User: The target is ribosome maturation factor RimM from Pediococcus pentosaceus.

Target sequence: MNYFNVAKIVNTRGLRGELKVISYTDFPEERFKSGAELQIFKTEKDEVPVQTVTVKNAKEYKGSFIVTLEGMNSINDVEKFKGMILKVEEDQLQDLEEGEFYLHQIIGLDVIENDQKIGTIKEVLSYGPNDVWVVKRPNQNDLLLPYLKDVILNVDLEQGAVQVSVPEGLD

Starting minibinder: MKEIELNGLRIRVVPYEFDPENPGVIARFPNVSAGAIVQVNFLKDEAYLYASDMEKVLSFLEKLSDEELKRLLRKIFEEAKRQ

Predicted structure:
């Protein structure tokens, strides 16, 4: 089971089970909506959750979020989570539209052209009419590939790879 | 594929059609050490610079105005379409 970082629990707030969290995610409103299921881990590197929890409510506050959890209405229920990490299961990411990806799904993928690894995805630039995927390569300049059907051919999240066809002259 | 030099900057024009609503070219800079492309949209008269290190790329492009770059790339694209 794969899990992705969502937030760090930095403190408790008040006496009624409020947690102050700092978001790691680009999608905090989706991750912290009421009913969202999250997993608590002692550290970022742990592979097994301590506990699964469900978000009751969340409110943005001064660049962080105040989150409450179902069934945990007292500081005594949540103080033990201070310093721990909230993550989300990979399968909760299935609701994206076709062709949409979370950035954490894409960054780090092996880039394959003609059955050869040419690099890894470093970054996605989203400030123009189409996204541009940045490929980091050993001992070469970064390769910038527009996200188009005849350039980014197939994204295989199970194998951690993306198949590409680099237009002549672009490299 | 055409390659042009301007003020020591090499510019490679890749005649590539993104989609019917965004006809254009990609310009690449082979002698710039950071990855960069310019996407030119001829219908909207717009150009978009994508770079993995924008400050480094801009230091090489400082000698061109945005209008000068658009005009040059449009001319190159028109010649490439003839081929």
């Amino acid at each position: 089971m794969n899990y992705f970082n969502v937030a760090k629990i930095v403190n408790t707030r008040g006496l009624r089970g409020e947690l102050k969290v700092i978001s790691y995610t680009d999608f905090p409103e989706e991750r912290f909506k009421s009913g969202a299921e999250l997993q608590i881990f002692k550290t970022e590197k742990d592979e097994v959750p301590v506990q699964t929890v469900t978000v009751k409510n969340a409110k943005e506050y001064k660049g962080s979020f105040i989150v409450t959890l179902e069934g945990m209405n007292s500081i005594n229920d949540v103080e033990k989570f201070k310093g721990m990490i909230l993550k989300v299961e990979e399968d909760q990411l299935q609701d994206l539209e076709e062709g949409e990806f979370y950035l954490h799904q894409i960054i780090g993928l092996d880039v394959i052209e003609n059955d050869q690894k040419i690099g890894t995805i470093k970054e996605v630039l989203s400030y123009g009419p189409n996204d541009v995927w940045v490929v980091k390569r050993p001992n070469q300049n970064d390769l910038l590939l527009p996200y188009l059907k005849d350039v980014i051919l197939n994204v295989d999240l199970e194998q951690g790879a993306v198949q590409v066809s680099v237009p002549e002259g672009l490299d | 594929m055409k390659e042009i030099e301007l003020n020591g900057l090499r510019i490679r024009v890749v005649p590539y059609e993104f989609d019917p609503e965004n006809p254009g070219v990609i310009a690449r800079f082979p002698n710039v050490s950071a990855g960069a492309i310019v996407q030119v949209n001829f219908l909207k008269d717009e150009a978009y610079l994508y770079a993995s290190d924008m400050e480094k790329v801009l230091s090489f492009l400082e000698k061109l105005s945005d209008e000068e770059l658009k005009r040059l790339l449009r001319k190159i694209f028109e010649e490439a379409k003839r081929q």

All structures and binding effects discussed here are predicted, not measured.

How does a binder mutant with Met1→Ala, Ala36→Gly, Leu49→Phe and Tyr50→Phe fare?

Advisor: Met1 rests on target Gly169, while Ala36 and Leu49 graze target Leu144 and Tyr127, respectively. Tyr50, in strand 5, lies against target Leu125, Tyr127, Gly128 and Val132 and hydrogen-bonds to the Asn130 backbone. Predicted affinity is much lower, and no reliable bound arrangement emerges. No single edit can be blamed, and the starting design remains the template for further edits.

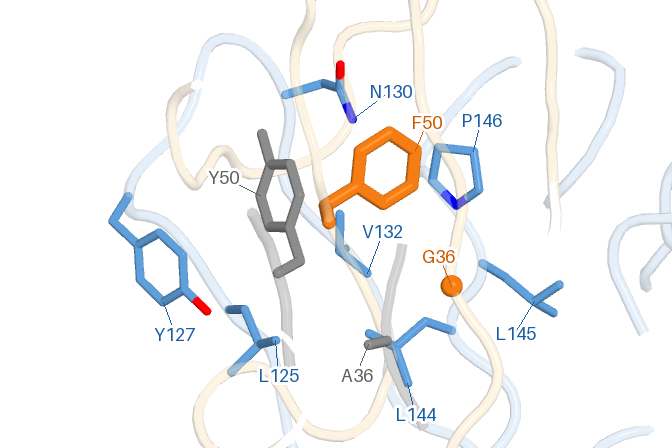
Tyr50→Phe and Ala36→Gly are overlaid on the earlier pose, old side chains gray and new ones orange, with target residues including Tyr127, Val132 and Leu144 in blue. The close-ups each come from a single predicted structure, whose polar contacts are dashed; the text follows the consensus of the predictions, so the two can differ.

User: What about Gly35→Pro?

Advisor: This loop glycine only brushes target Asn141, Asp142 and Leu144. The mutant is favored by the calculation and becomes the template. Proline lightly touches target Leu144, Gly169 and Leu170. Target Gly169 trades binder Arg12 and Val14 for Ile26 and Arg28, and binder Asn22 reaches target Pro129. Since proline makes little contact itself, it probably helps by stiffening the loop in a useful shape.

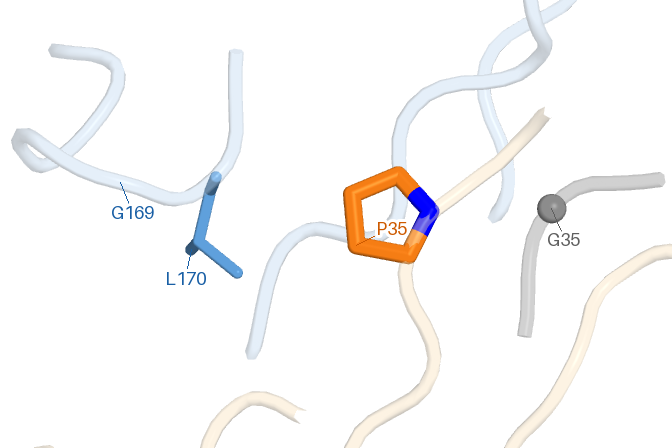
Gly35→Pro is shown near target Gly169 and Leu170, with the old binder laid onto the new pose.

User: What does Gly24→Gln do?

Advisor: Gly24, in strand 3, has no lasting contact with the target. Predicted affinity is far lower with glutamine, and the binder cannot be placed with confidence. Contacts do not explain this, though the fold may need glycine's small size or unusual backbone angles here.

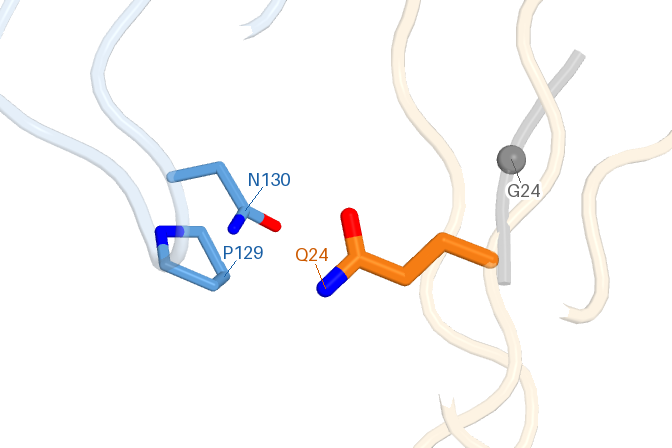
Gly24→Gln is overlaid on the earlier pose near target Pro129 and Asn130.

User: And Leu43→Glu?

Advisor: Leu43 sits in a loop that does not engage the target. Predicted affinity is essentially unchanged, and the template keeps leucine. Glutamate finds no partner either, which likely explains why the added charge is tolerated.

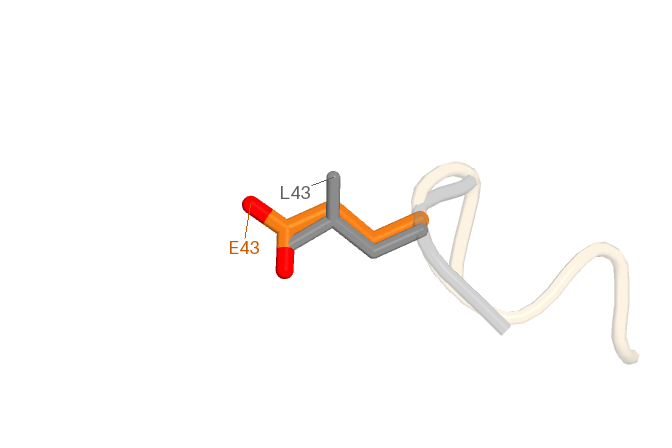
Leu43→Glu is shown with no target residue close enough to draw.

User: What happens with Gln39→Met, Tyr50→Leu, Ala51→Ile and Ser52→Arg together?

Advisor: Gln39, in strand 4, touches target Pro129 and hydrogen-bonds to both the side chain and backbone of Asn130. Tyr50 bonds to that backbone too and covers target Leu125, Tyr127 and Val132. In the following loop, Ala51 skims target Leu125, Tyr127 and Leu144, and Ser52 meets target Asp142.

The calculation strongly disfavors this mutant, which has no dependable pose. Removing hydrogen-bonding groups and an aromatic ring while crowding the loop could all contribute.

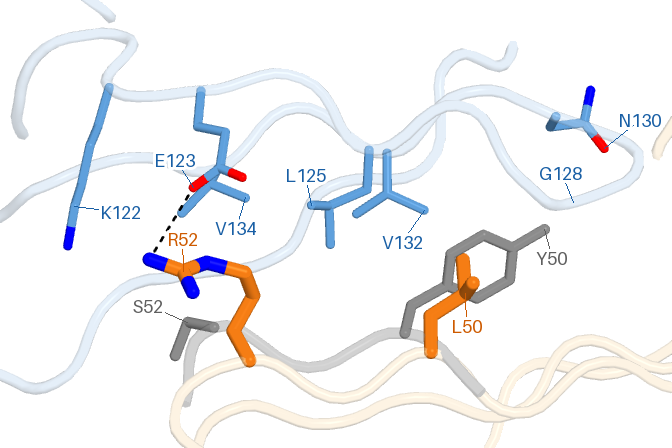
Tyr50→Leu and Ser52→Arg appear with target residues including Glu123, Leu125, Asn130 and Val132.

User: How does Ile26→Asn compare with the template?

Advisor: Ile26, in strand 3, leans on target Gly169 and Leu170. The edit gives much lower predicted affinity and leaves the binding position uncertain. A polar amide is probably a poor substitute for hydrocarbon beside the target's leucine, and it may also weaken the strand.

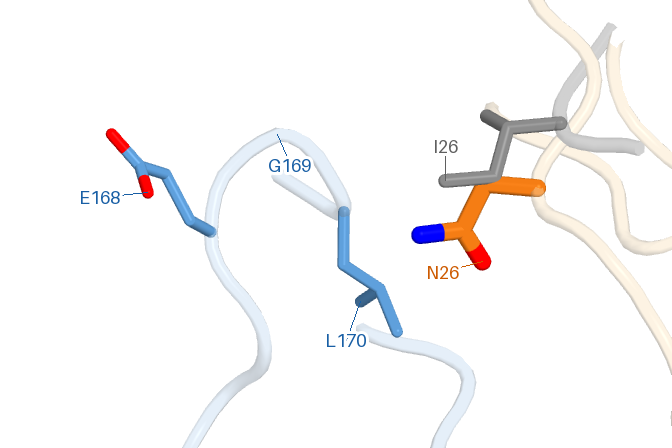
Ile26→Asn is shown beside target Glu168, Gly169 and Leu170.

User: What about Asn22→Val?

Advisor: Asn22 sits in a loop against target Pro129. Predicted affinity is lower, so asparagine stays. Valine still touches that proline, but binder Ile37 loses target Pro146, and binder Gln39 loses its bond to the target's Asn130 backbone. Branched valine may suit the loop's shape less well, although the lost contacts need not be the cause.

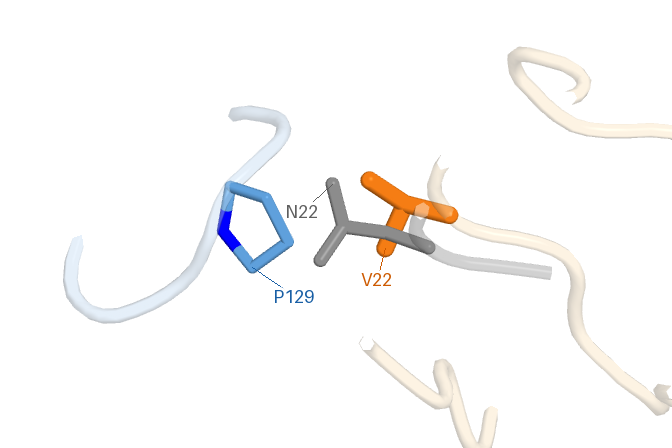
Asn22→Val is shown against target Pro129.

User: And Tyr48→Phe?

Advisor: Tyr48, in strand 5, lies over target Gly128 and Pro129. The calculation has no clear preference, and the template keeps tyrosine. Phenylalanine preserves both contacts, suggesting that the ring matters more than the hydroxyl. Binder Gln39 again loses its bond to the target's Asn130 backbone, here without evident cost.

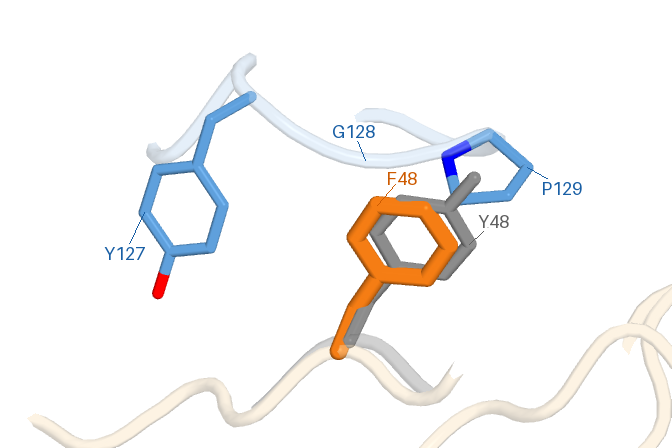
Tyr48→Phe appears beside target Tyr127, Gly128 and Pro129.

User: What if Tyr48→Phe comes with Asn22→Arg, Arg28→Lys and Glu67→Asp?

Advisor: Tyr48 and Asn22 share target Pro129, with Tyr48 also on Gly128. Arg28, in strand 3, hydrogen-bonds to the target's Gly169 backbone, while Glu67, in helix 2, has no steady partner. This combination is disfavored by the calculation and is dropped.

Phe48 keeps the ring contacts, Arg22 only grazes target Pro129 and Asn130, and Lys28 bonds to the target's Leu170 backbone. Binder Arg12 gains bonds to the backbone of target Gly169 and Asp171, but binder Ile26 and Ile37 lose some packing. That loss may outweigh the new bonds, though the responsible edit is unclear.

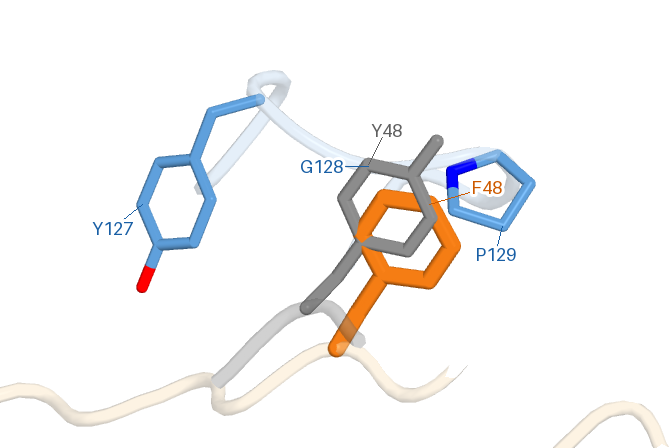
The Tyr48→Phe edit of this mutant is shown with target Tyr127, Gly128 and Pro129.

User: How about Pro15→Ile, Arg28→Thr, Ser59→Asp and Ile76→Ala?

Advisor: Only Arg28 has a steady target contact, its bond to the Gly169 backbone. Pro15 is in strand 2, and Ser59 and Ile76 are in the helices. Predicted affinity is higher, and all four edits enter the template.

The binder shifts, and Ile15 settles against target Leu148 and Pro167. Thr28 only brushes target Gly169 and Leu170, while binder Arg12 takes over the backbone bond and Met1 meets target Glu168 and Gly169. Binder Tyr16, Phe18 and Asn22 lose contacts with target prolines. Isoleucine plausibly offers both nonpolar packing and a more regular strand, but its contribution is not isolated.

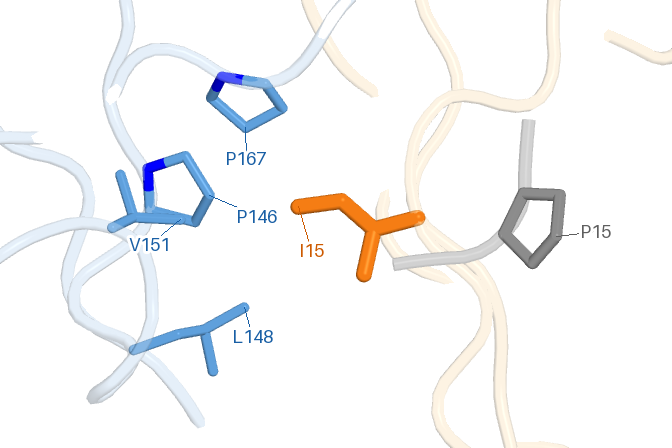
Pro15→Ile is shown near target Pro146, Leu148, Val151 and Pro167, with the old binder laid onto the new pose.

User: What does Tyr50→Phe do alone?

Advisor: Tyr50 now covers target Leu125, Tyr127 and Val132 and hydrogen-bonds to the backbone of Gly128 and Asn130. The calculation favors phenylalanine, making this mutant the template.

Phe50 gives up those bonds but keeps the packing and extends it to target Gly128. Binder Glu17 gains a hydrogen bond to target Asn130, binder Gln39 gains one to that residue's backbone, and the binder's Leu49 backbone bonds to target Tyr127. Removing the hydroxyl may let the ring settle while freeing Asn130 for other partners. The same edit was in the strongly disfavored first mutant, so its companions or the older template probably account for that result.

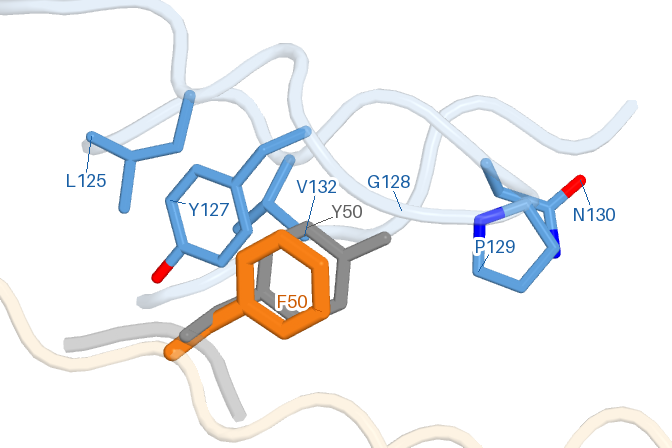
Tyr50→Phe appears among target Leu125, Tyr127, Gly128, Pro129, Asn130 and Val132.

User: What about Val14→Ala, Ile37→Met, Gln39→Phe and Phe50→Tyr?

Advisor: Val14, in strand 2, touches target Gly169 and Leu170, and Ile37, in strand 4, touches target Val132 and Leu144. Gln39 bonds to target Asn130, and Phe50 covers the patch around target Leu125. Predicted affinity is far lower for this mutant.

Ala14 retains only target Leu170. Met37 and Phe39 reach target Pro146, but Phe39 cannot make glutamine's hydrogen bonds, and binder Ile15 loses its packing. Tyr50 regains its bonds to the target backbone. Undoing the favored Phe50 probably contributes, though the four effects cannot be separated.

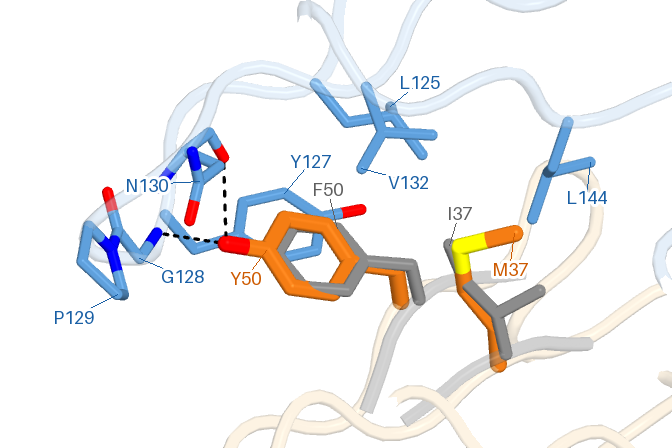
Phe50→Tyr and Ile37→Met are shown with target residues including Leu125, Asn130, Val132 and Leu144.

User: And Gln39→Met by itself?

Advisor: Gln39 lies against target Pro129 and Asn130, bonding to the latter's side chain and backbone. Methionine is disfavored by the calculation. It keeps the packing and adds target Pro146, but the hydrogen bonds disappear, as does the one from binder Glu17 to target Asn130. Because the two side chains are similar in length, the polar amide is probably what matters.

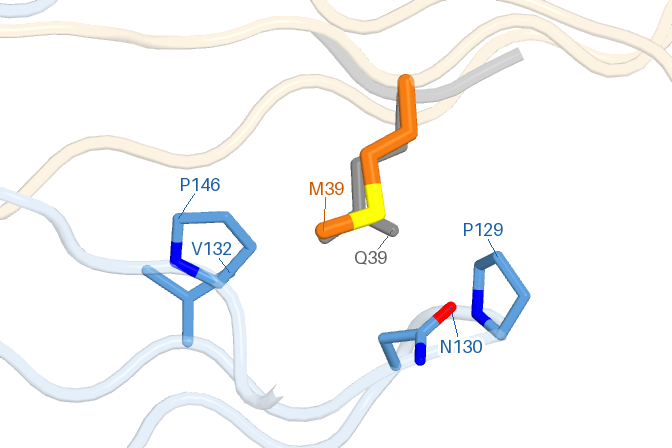
Gln39→Met appears near target Pro129, Asn130, Val132 and Pro146.

User: How does Pro35→Leu fare?

Advisor: In this template, Pro35 rests against target Asn141 and Asp142. With leucine, predicted affinity is much lower. It makes only glancing contacts along target Asn141 to Leu144 and with Leu170, while binder Glu17 loses its bond to target Asn130 and Gln39 its packing there. Releasing proline's constraint on the loop may disturb the wider interface.

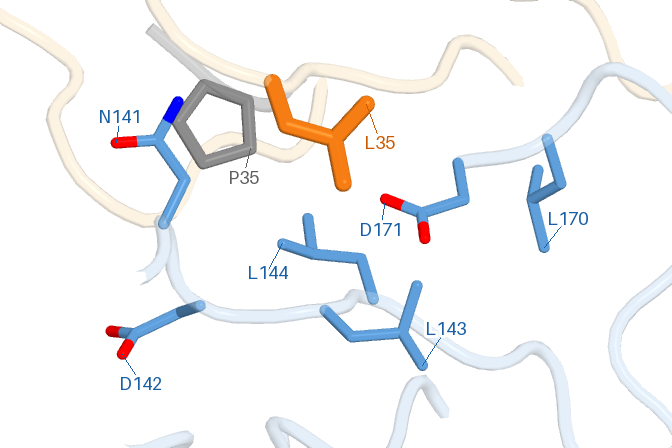
Pro35→Leu is shown with target residues including Asn141, Asp142, Leu144 and Leu170.

User: And Pro35→Gln?

Advisor: This replaces the same proline on target Asn141 and Asp142, and it is also strongly disfavored by the calculation. Glutamine keeps only Asn141, binder Gln39 loses a bond to target Asn130, and Phe50 loses target Gly128. Proline is preferred over flexible, nonpolar and polar alternatives, which points to its compact, rigid ring.

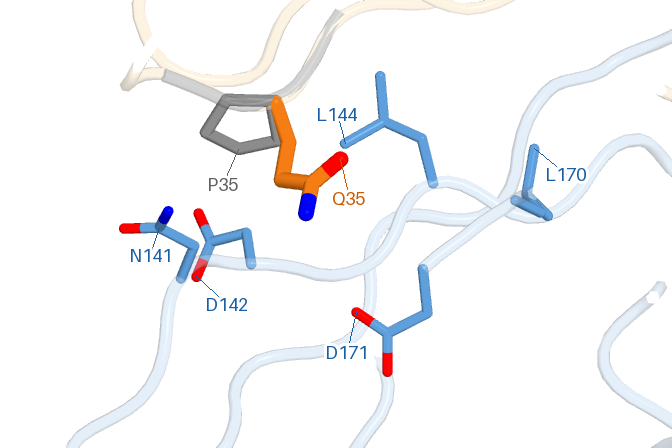
Pro35→Gln is shown with target residues including Asn141, Asp142 and Leu144.

User: What does Glu17→Asp do?

Advisor: Glu17 reaches from strand 2 to hydrogen-bond with target Asn130. The mutant has lower predicted affinity, so glutamate stays. Aspartate carries the same charge but makes no lasting target contact, probably because it is one carbon too short.

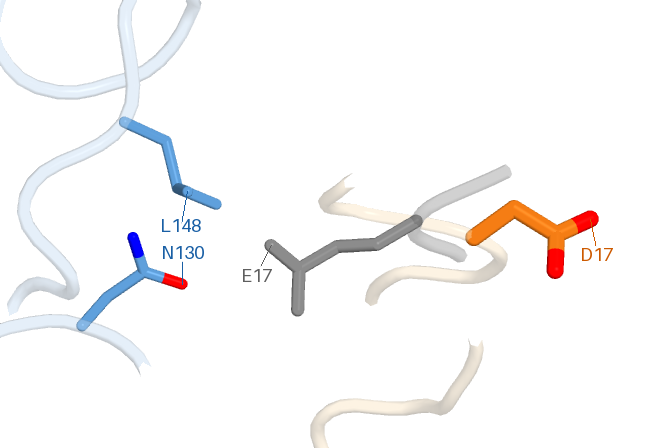
Glu17→Asp appears with target Asn130 and Leu148.

User: What about Val14→Leu, Ile37→Met, Tyr48→Trp and Ser52→His?

Advisor: Val14 meets target Gly169 and Leu170, Ile37 meets target Val132 and Leu144, and Tyr48 covers target Gly128 and Pro129. Ser52 hydrogen-bonds to target Asp142. Predicted affinity is far lower, and the template stands.

Leu14 keeps its partners, Met37 swaps target Val132 for Pro146, and Trp48 adds target Tyr127. His52 leaves target Asp142 for Lys122 and Glu123, and binder Ile15 loses its packing. Together, the larger or longer side chains may push the surfaces out of alignment.

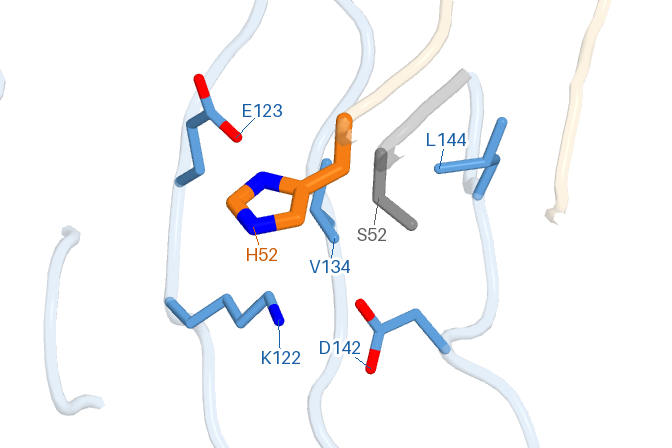
Ser52→His is shown near target Lys122, Glu123, Val134, Asp142 and Leu144.

User: Which design is best overall?

Advisor: It is the template carrying Pro15→Ile, Arg28→Thr, Gly35→Pro, Tyr50→Phe, Ser59→Asp and Ile76→Ala. Its predicted affinity is much higher than the starting design's, and its interface is modelled with confidence.

Final sequence: MKEIELNGLRIRVVIYEFDPENPGVIATFPNVSAPAIVQVNFLKDEAYLFASDMEKVLDFLEKLSDEELKRLLRKAFEEAKRQ

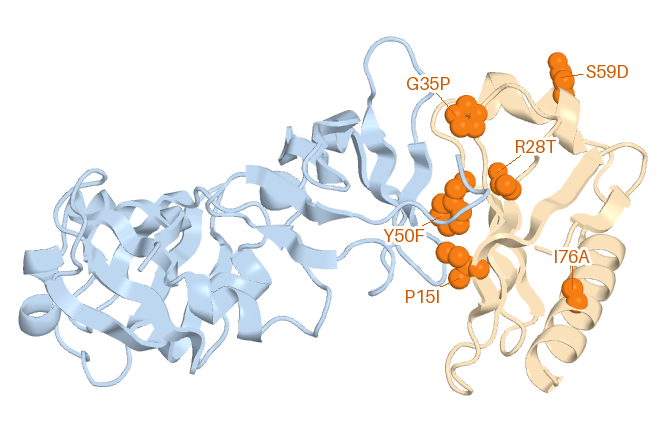
The whole final complex shows the target in pale blue and the binder in pale orange, with side chains that differ from the start as orange spheres.

User: What does this target want from a binder?

Advisor: The predictions favor a sheet that presents nonpolar side chains, with Phe50 on target Leu125, Tyr127 and Val132, and tyrosine or phenylalanine at binder position 48 over target Gly128 and Pro129. Binder Ile37 meets target Val132 and Leu144, Ile26 meets target Pro146, Val14 meets target Leu170, and Ile15 meets target Leu148 and Pro167. Of these four, only position 26 is tested alone.

They also favor polar groups long enough to reach target Asn130, supplied by Gln39 and Glu17, and proline at binder position 35 beside target Asn141 and Asp142.

They disfavor a hydroxyl on the binder's ring at 50, glutamine in place of Gly24, asparagine at 26, valine at 22, methionine at 39, aspartate at 17, and leucine or glutamine at 35. Enlarging several interface residues at once is disfavored too, even when it creates new contacts.